The target was a putative quinol monooxygenase from Ilumatobacter, with this sequence: MSKVSVIAKITANEGQRSDMIAAMGTMMEHVEANEPDTLKYILMEDGQDDDVVWMYEEYTDDEAFQAHGTSDTMKELGAALRPYAAGRPQVIVCNPVRGKGL

The starting binder was a 126-residue nanobody (VHH): QVQLQESGGGLVMTGGSLRLSCAVSGRTIIRLEMAWFRQAPGKEREFVSGMVVVFGLTYSADSVKDRFTISRDKTKNTVYLQMNSLKPEDTAVYYCAAADELSFGENVGPEDYAYWGQGTQVTVSS

Predicted complex (target, then binder):
């Protein structure tokens, strides 16, 4: 089985990054409680651009990634973020090759 | 080496239906943004319908949104285009396309897609 890494960039409307982060709270709690195959789910603020949030995610395999992506909670997250998002997220799916922490 | 293979094209009467298939090898479709494009003779290739497969999020051109539906079968690593209420204006070569970066289909140009099938002809007769 091959792990899946995901890097996502989400841009908030000017002045609304903290609101967007707060809106992500339900998904963060859901992943912690219900998704044992979501191995990493890390919400980060961009250090230079005050409008930008990053996600770093890691999944056991493709099936775990899809289960996260099609969950009812993920659909609710999309709706909850819409008022604060300045555009669509950029999502890059990777195969981890090697490294510390894998 | 991601490879896309369309099938299901053919001749159909106005008002009829067809289902196109795009079988993908070399990559699981859940890692891809998938789209259908079409090209009529003398015209530029135009966006028809797309999907961010992992999320099941679909979007379609206004001209087809009430008649065409994109769907997926993860087990067969295949996406489909169900085309209903076909019109002569739908006559074109239909292409399946895929992108590694999930852009959520806001960019509907062919240049945003790295992988392409060879196309399947759909002809709608009066």
């Amino acid at each position: 089985m091959s792990k899946v890494s995901v890097i996502a960039k989400i841009t908030a409307n000017e002045g609304q990054r903290s609101d967007m982060i707060a809106a992500m709270g339900t998904m963060m709690e859901h992943v912690e409680a219900n998704e044992p195959d979501t191995l990493k789910y890390i919400l980060m603020e961009d250090g230079q651009d005050d409008d930008v949030v990053w996600m770093y995610e890691e999944y056991t395999d493709d099936e775990a990634f899809q289960a996260h992506g099609t969950s009812d909670t993920m659909k609710e997250l999309g709706a909850a973020l819409r008022p604060y998002a300045a555009g669509r997220p950029q999502v890059i799916v990777c195969n981890p090759v090697r490294g510390k922490g894998l | 080496q991601v490879q896309l293979q369309e099938s299901g094209g053919g001749l159909v009467m106005t008002g009829g239906s067809l289902r196109l298939s795009c079988a993908v090898s070399g990559r699981t479709i859940i890692r891809l943004e998938m789209a259908w494009f079409r090209q009529a003779p003398g015209k530029e290739r135009e966006f028809v319908s797309g999907m961010v497969v992992v999320f099941g999020l679909t979007y379609s051109a206004d001209s087809v949104k009430d008649r065409f539906t994109i769907s997926r079968d993860k087990t067969k690593n295949t996406v489909y285009l169900q085309m209903n209420s076909l019109k002569p204006e739908d006559t074109a070569v239909y292409y399946c396309a895929a992108a590694d970066e999930l852009s959520f289909g806001e960019n509907v140009g062919p240049e945003d897609y790295a992988y392409w099938g060879q196309g399947t002809q759909v002809t709608v007769s009066s």

The site on the target had a helical side, made of D62, F65, Q66, G69, T70 and M74, and a strand side, made of V4 and Q90 through C94. Loop residues G87, R88, P89 and N95 flanked the latter stretch. Numbering runs sequentially along each chain and follows no antibody scheme.

All structures and changes in binding described here were computational predictions, with no experimental observation behind them. Each trial was built on and compared with the best design so far, called the baseline. The first baseline was the starting nanobody, which the model could not place on the target with confidence.

## Trial 1: position 104

The first substitution, F to D at position 104 in CDR3, was inferior by the score and was dropped. It traded a large aromatic ring for a short, negatively charged side chain. Neither design had a reliable pose, so no particular contact could explain the result.

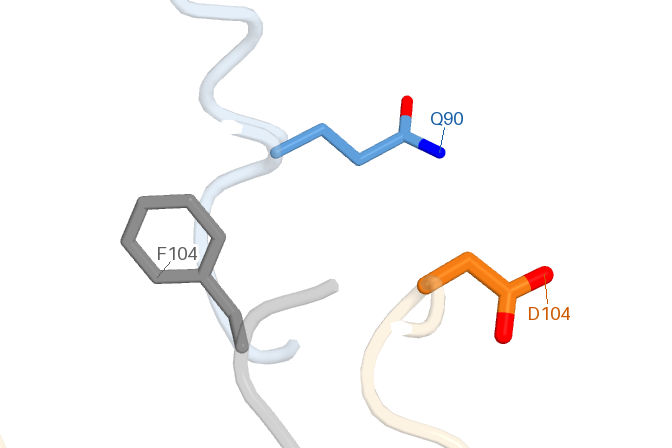
F to D at position 104 near target Q90, with the old binder laid onto the new pose and, as in all close-ups, the old side chain gray, the new one orange and target residues blue. These views use one predicted model apiece and draw its polar contacts as dashes; the text follows the consensus of the predictions, so the two can differ.

## Trial 2: position 104

F to N at position 104 also scored as inferior to the baseline. Asparagine resembles aspartate in size but is neutral, which suggested that losing the ring mattered apart from any added charge. The pose remained uncertain, and F104 stayed.

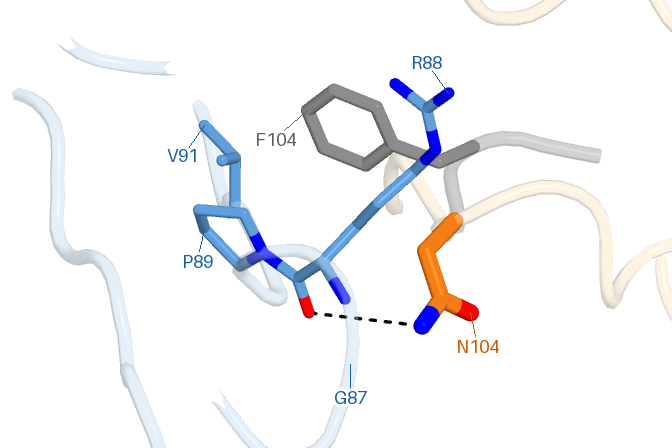
F to N at position 104, with target G87, R88, P89 and V91.

## Trial 3: position 55

In CDR2, F to I at position 55 gave an inferior score and was not kept. Isoleucine is hydrophobic but branched, whereas phenylalanine has a flat ring. Hydrophobicity alone seemed insufficient here, although there was no trustworthy complex to check that against.

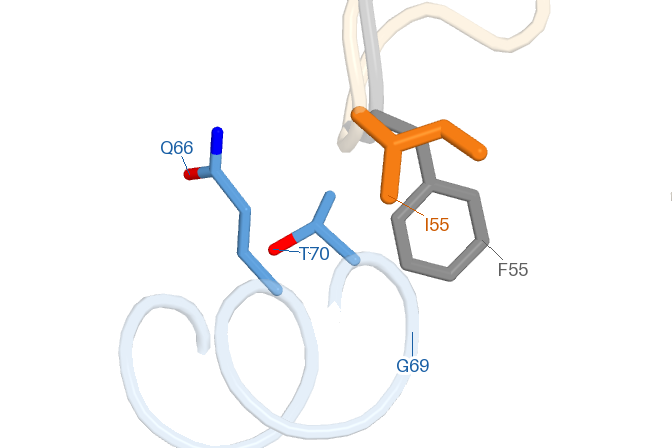
F to I at position 55 with target Q66, G69 and T70, the old binder laid onto the new pose.

## Trial 4: positions 55 and 102

This trial combined F to Y at position 55 in CDR2 with L to M at position 102 in CDR3. The pair was superior by the score and became the baseline.

The model now settled on a pose, in which binder Y55 lay against target G69 and M74 on the helical side, and binder M102 rested on target V91 in the strand. Tyrosine keeps the flat ring, which can approach a helix closely at a glycine, and adds a hydroxyl. Methionine is more flexible than leucine and may have fitted around the valine more easily. Because the substitutions arrived together, neither could be given the credit alone.

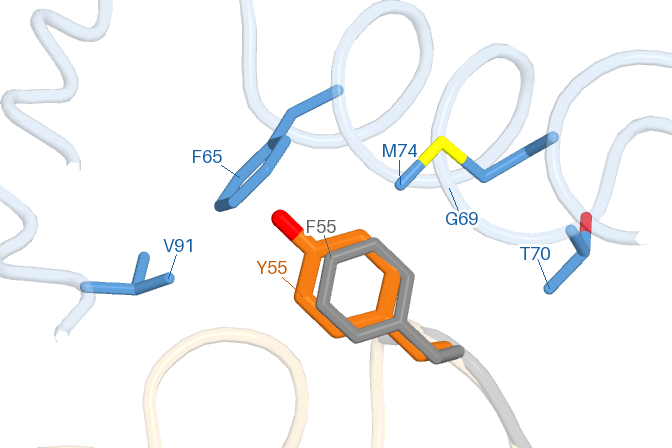
F to Y at position 55, with target F65, G69, T70, M74 and V91.

## Trial 5: position 31

R to H at position 31 in CDR1 was far inferior by the score. In the baseline, binder R31 formed a salt bridge with target D62, hydrogen-bonded to N95 and packed against V4 and V93. With histidine, the pose was no longer dependable. Being shorter and mostly uncharged, histidine probably could not serve those polar and nonpolar partners at once. R31 was retained.

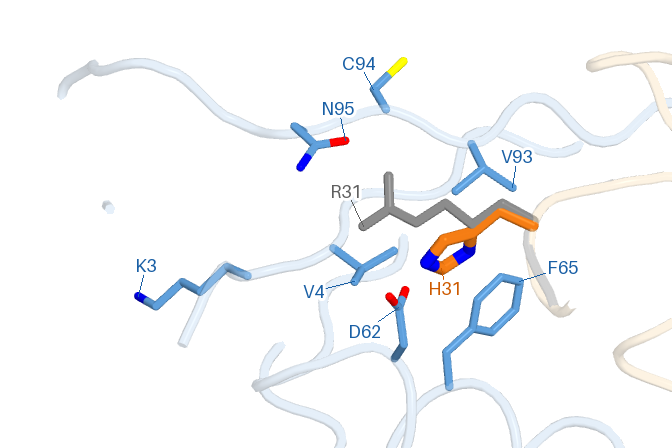
R to H at position 31, laid onto the earlier pose, with target V4, D62, V93 and N95.

## Trial 6: positions 28 and 59

T to S at position 28 in CDR1, together with Y to N at position 59 in CDR2, scored about level with the baseline. Binder residue 28 only grazed target D62 as either threonine or serine, and residue 59 had no consistent contact in either form. Both appeared peripheral enough to accept a smaller side chain. Neither substitution was carried forward.

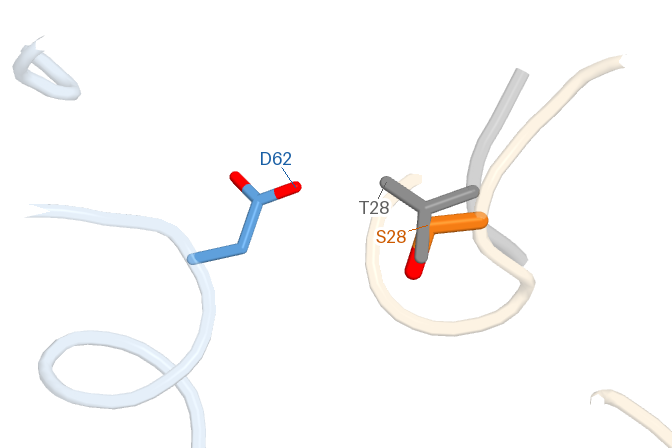
T to S at position 28, with target D62.

## Trial 7: positions 31 and 103

Pairing R to T at position 31 with S to R at position 103 in CDR3 produced a far inferior score, and the baseline stood. The variant could not be placed reliably. Binder S103 had only brushed target R88, whereas threonine at 31 gave up the charge and reach that had engaged target D62 and N95. That made position 31 the likelier cause, though this trial could not separate the two.

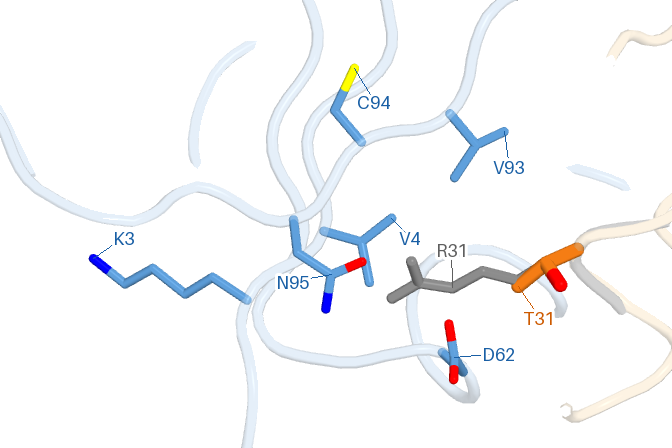
R to T at position 31, laid onto the earlier pose, with target V4, D62, V93 and N95.

## Trial 8: positions 54 and 55

Two CDR2 neighbours changed together, V to S at position 54 and Y to I at position 55. By the score the result was far inferior, and it was discarded. Binder V54 had leaned on target F65 and Q66, and binder Y55 on target G69 and M74. The variant had no clear pose, plausibly because a small polar residue and a branched one covered the helical face poorly. Their separate shares remained unknown.

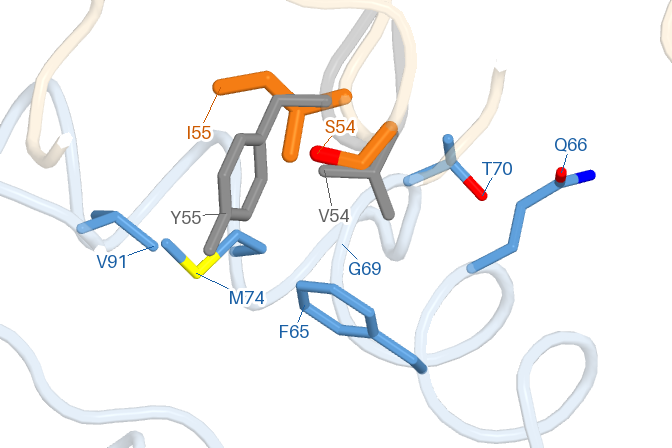
V to S at position 54 and Y to I at position 55, laid onto the earlier pose, with target F65, Q66, G69 and M74.

## Trial 9: position 30

On its own, I to S at position 30 in CDR1 scored as far inferior to the baseline. Binder I30 had sat against target Q66, and with serine the model lost confidence in the complex. Although glutamine has a polar tip, its methylene groups offer a surface for nonpolar packing, which serine was probably too small and polar to use. I30 stayed.

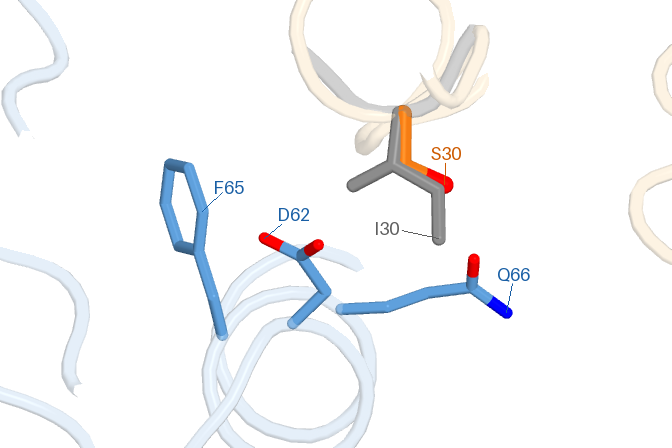
I to S at position 30, laid onto the earlier pose, with target D62, F65 and Q66.

## Trial 10: positions 30 and 31

I to L at position 30 came with R to H at position 31, and the score marked the pair as far inferior. No reliable pose remained, so both were dropped. Leucine preserved the hydrophobic bulk that had met target Q66, but it did not make up for the histidine. Since that histidine had been very costly alone, the trial said little about leucine itself.

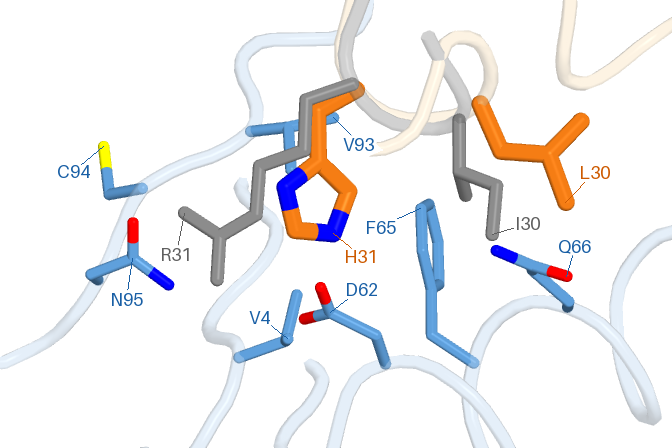
I to L at position 30 and R to H at position 31, with target V4, D62, Q66, V93 and N95.

## Trial 11: positions 103 and 104

With S to E at position 103 and F to D at position 104, the design was far inferior by the score and was set aside. In the baseline, binder F104 packed against target R88, P89 and V91, and its backbone hydrogen-bonded to R88. Acidic residues might seem a natural match for that arginine, yet the variant had no convincing pose. Any charge attraction apparently failed to replace the ring's packing, though the glutamate may have carried its own cost.

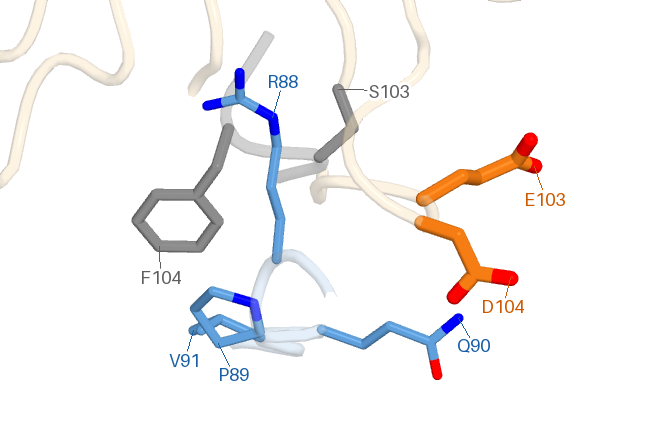
S to E at position 103 and F to D at position 104, laid onto the earlier pose, with target R88, P89, Q90 and V91.

## Trial 12: position 54

V to I at position 54 left the score essentially unchanged. Isoleucine kept valine's contacts with target F65 and Q66 and also reached G69. There seemed to be room for one more carbon, but the added contact brought no clear predicted benefit, so the baseline kept V54.

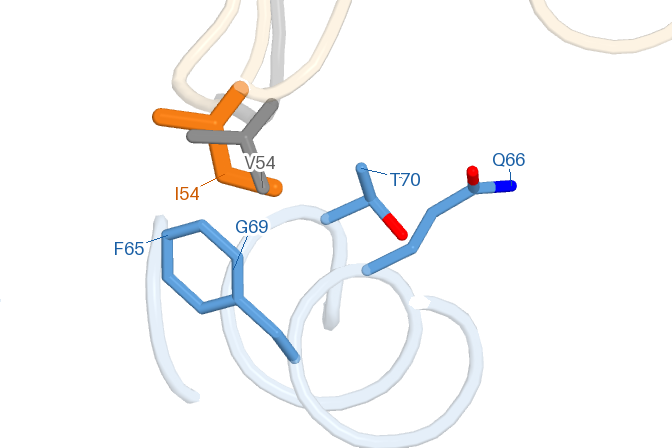
V to I at position 54, with target F65, Q66, G69 and T70.

## Trial 13: position 55

Y to P at position 55 proved far inferior by the score. The ring that had covered target G69 and M74 was gone, and the placement became uncertain. Proline also restricts the backbone and removes an amide hydrogen, so it may have distorted CDR2 as well. Y55 remained.

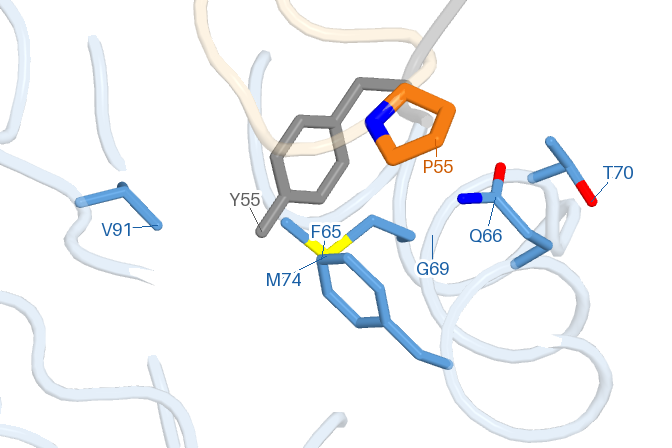
Y to P at position 55, with target F65, G69, T70 and M74.

## Trial 14: position 55

Y to W at position 55 likewise received a far inferior score and was rejected. Tryptophan is aromatic, but the model found no dependable arrangement to replace tyrosine's fit on target G69 and M74. Its fused rings may have been too broad, or the hydroxyl may have been missed. Aromatic character alone did not appear to satisfy this spot.

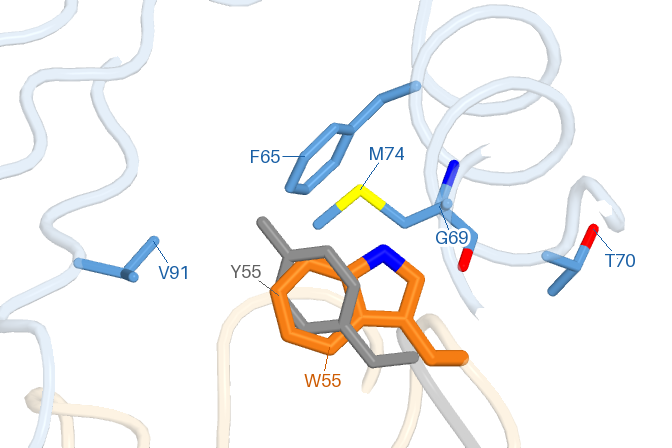
Y to W at position 55, with target F65, G69, T70, M74 and V91.

## Trial 15: positions 30 and 31

The substitutions were I to Y at position 30 and R to K at position 31. Together they were far inferior by the score, and neither was kept. The pose was again unresolved. Lysine retains the positive charge but lacks the broad guanidinium group suited to engaging both target D62 and N95, while tyrosine may have crowded target Q66. Either could have been responsible.

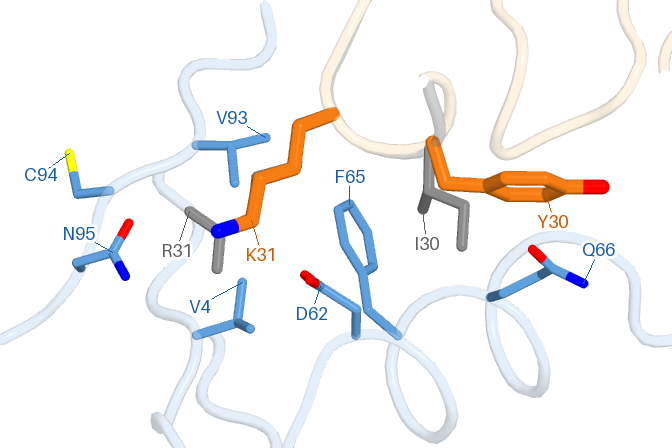
I to Y at position 30 and R to K at position 31, laid onto the earlier pose, with target D62, Q66, V93 and N95.

## Trial 16: position 103

S to R at position 103, made alone, was far superior by the score and became the new baseline.

Its own contacts hardly explained so large a gain: serine had lightly touched target R88, and arginine only skimmed R88 and P89. Elsewhere in CDR3, however, binder E101 gained packing on target I92, and binder E106 gained a hydrogen bond to the backbone of target R88. The arginine may therefore have favored a loop shape that seated its neighbours better. The result also pointed to the replacement of R31 as the problem in trial 7, where this same substitution had been present.

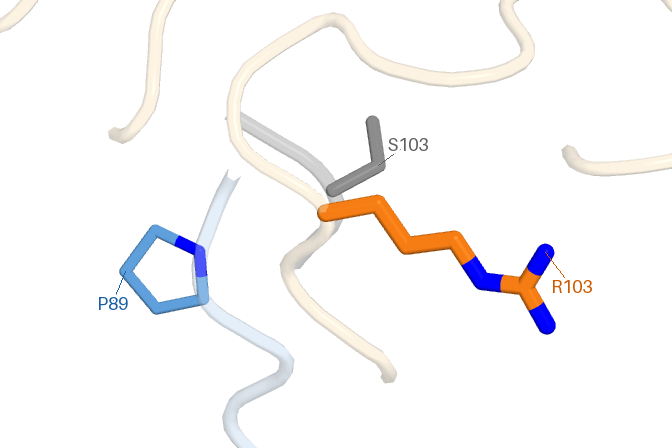
S to R at position 103, with target P89.

## Trial 17: position 104

Against the baseline carrying R103, F to L at position 104 scored as far inferior and was dropped. Leucine still met target R88 and P89, but it lost the contact with V91 and the backbone hydrogen bond to R88. Binder E101 also came away from target I92. The phenyl ring's reach and flat shape seemed to help hold the surrounding loop against the strand.

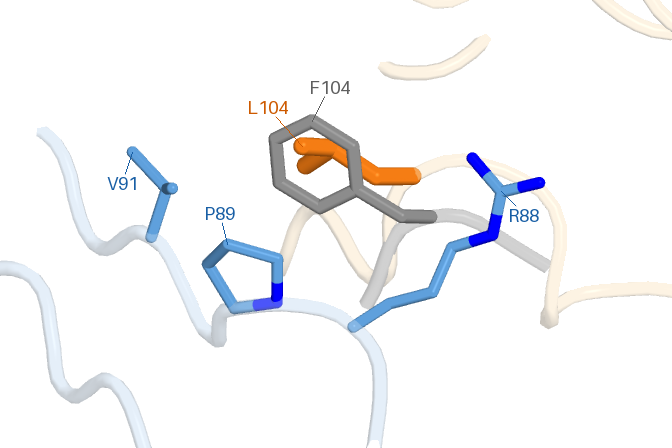
F to L at position 104, with target R88, P89 and V91.

## Trial 18: position 104

F to G at position 104 was inferior by the score, though less severely than leucine, and F104 stayed. Glycine kept the backbone hydrogen bond to target R88 but lost the side-chain packing, and the pose shifted.

Binder E33 gained a salt bridge with target R88, binder L57 reached target P89, and binder V54 traded target Q66 for G69. Meanwhile, binder R31 lost its packing on target V4 and its hydrogen bond to N95. The retained backbone bond and the new contacts may have partly offset the missing ring, which would explain why the smaller residue cost less.

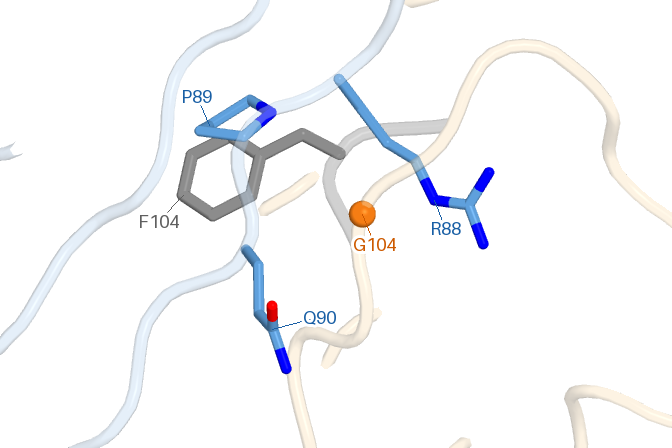
F to G at position 104 with target R88, P89 and Q90, the old binder laid onto the new pose.

## The final design and what the predictions favored

The best design overall came from trial 16: QVQLQESGGGLVMTGGSLRLSCAVSGRTIIRLEMAWFRQAPGKEREFVSGMVVVYGLTYSADSVKDRFTISRDKTKNTVYLQMNSLKPEDTAVYYCAAADEMRFGENVGPEDYAYWGQGTQVTVSS

It differed from the start by F to Y at position 55, L to M at position 102 and S to R at position 103. It was far superior to the starting nanobody by the score, although its predicted interface was only moderately confident.

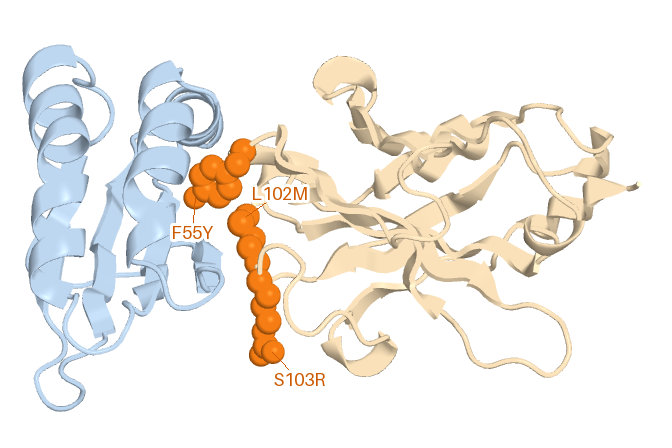
The whole final complex, with the target pale blue, the binder pale orange and the side chains that differ from the start as orange spheres.

On the target's helical side, the predictions favored closely fitted, largely nonpolar side chains. Binder I30 met target D62 and Q66, valine or isoleucine at 54 covered target F65 and Q66, and tyrosine at 55 lay on target G69 and M74. Framework residue K74 also touched target Q66 but was never varied. Binder R31 linked the two sides of the site, pairing with target D62 while reaching V4, V93 and N95, and every design without it was far inferior.

Along the target's strand and adjoining loop, the predictions favored packing combined with backbone hydrogen bonds. Binder M102 packed on target V91 and paired with it backbone to backbone, while binder F104 spanned target R88, P89 and V91. Arginine at 103 appeared to help indirectly, by bringing binder E101 and E106 onto the target.

The changes to avoid, by these predictions, were replacing R31, shrinking I30 to serine, putting isoleucine, proline or tryptophan at 55, and exchanging the F104 ring for a smaller side chain, whether charged, polar or nonpolar. Positions 28 and 59 tolerated the substitutions tried, but at 55 and 104 the target appeared to need a particular shape as well as the right chemistry.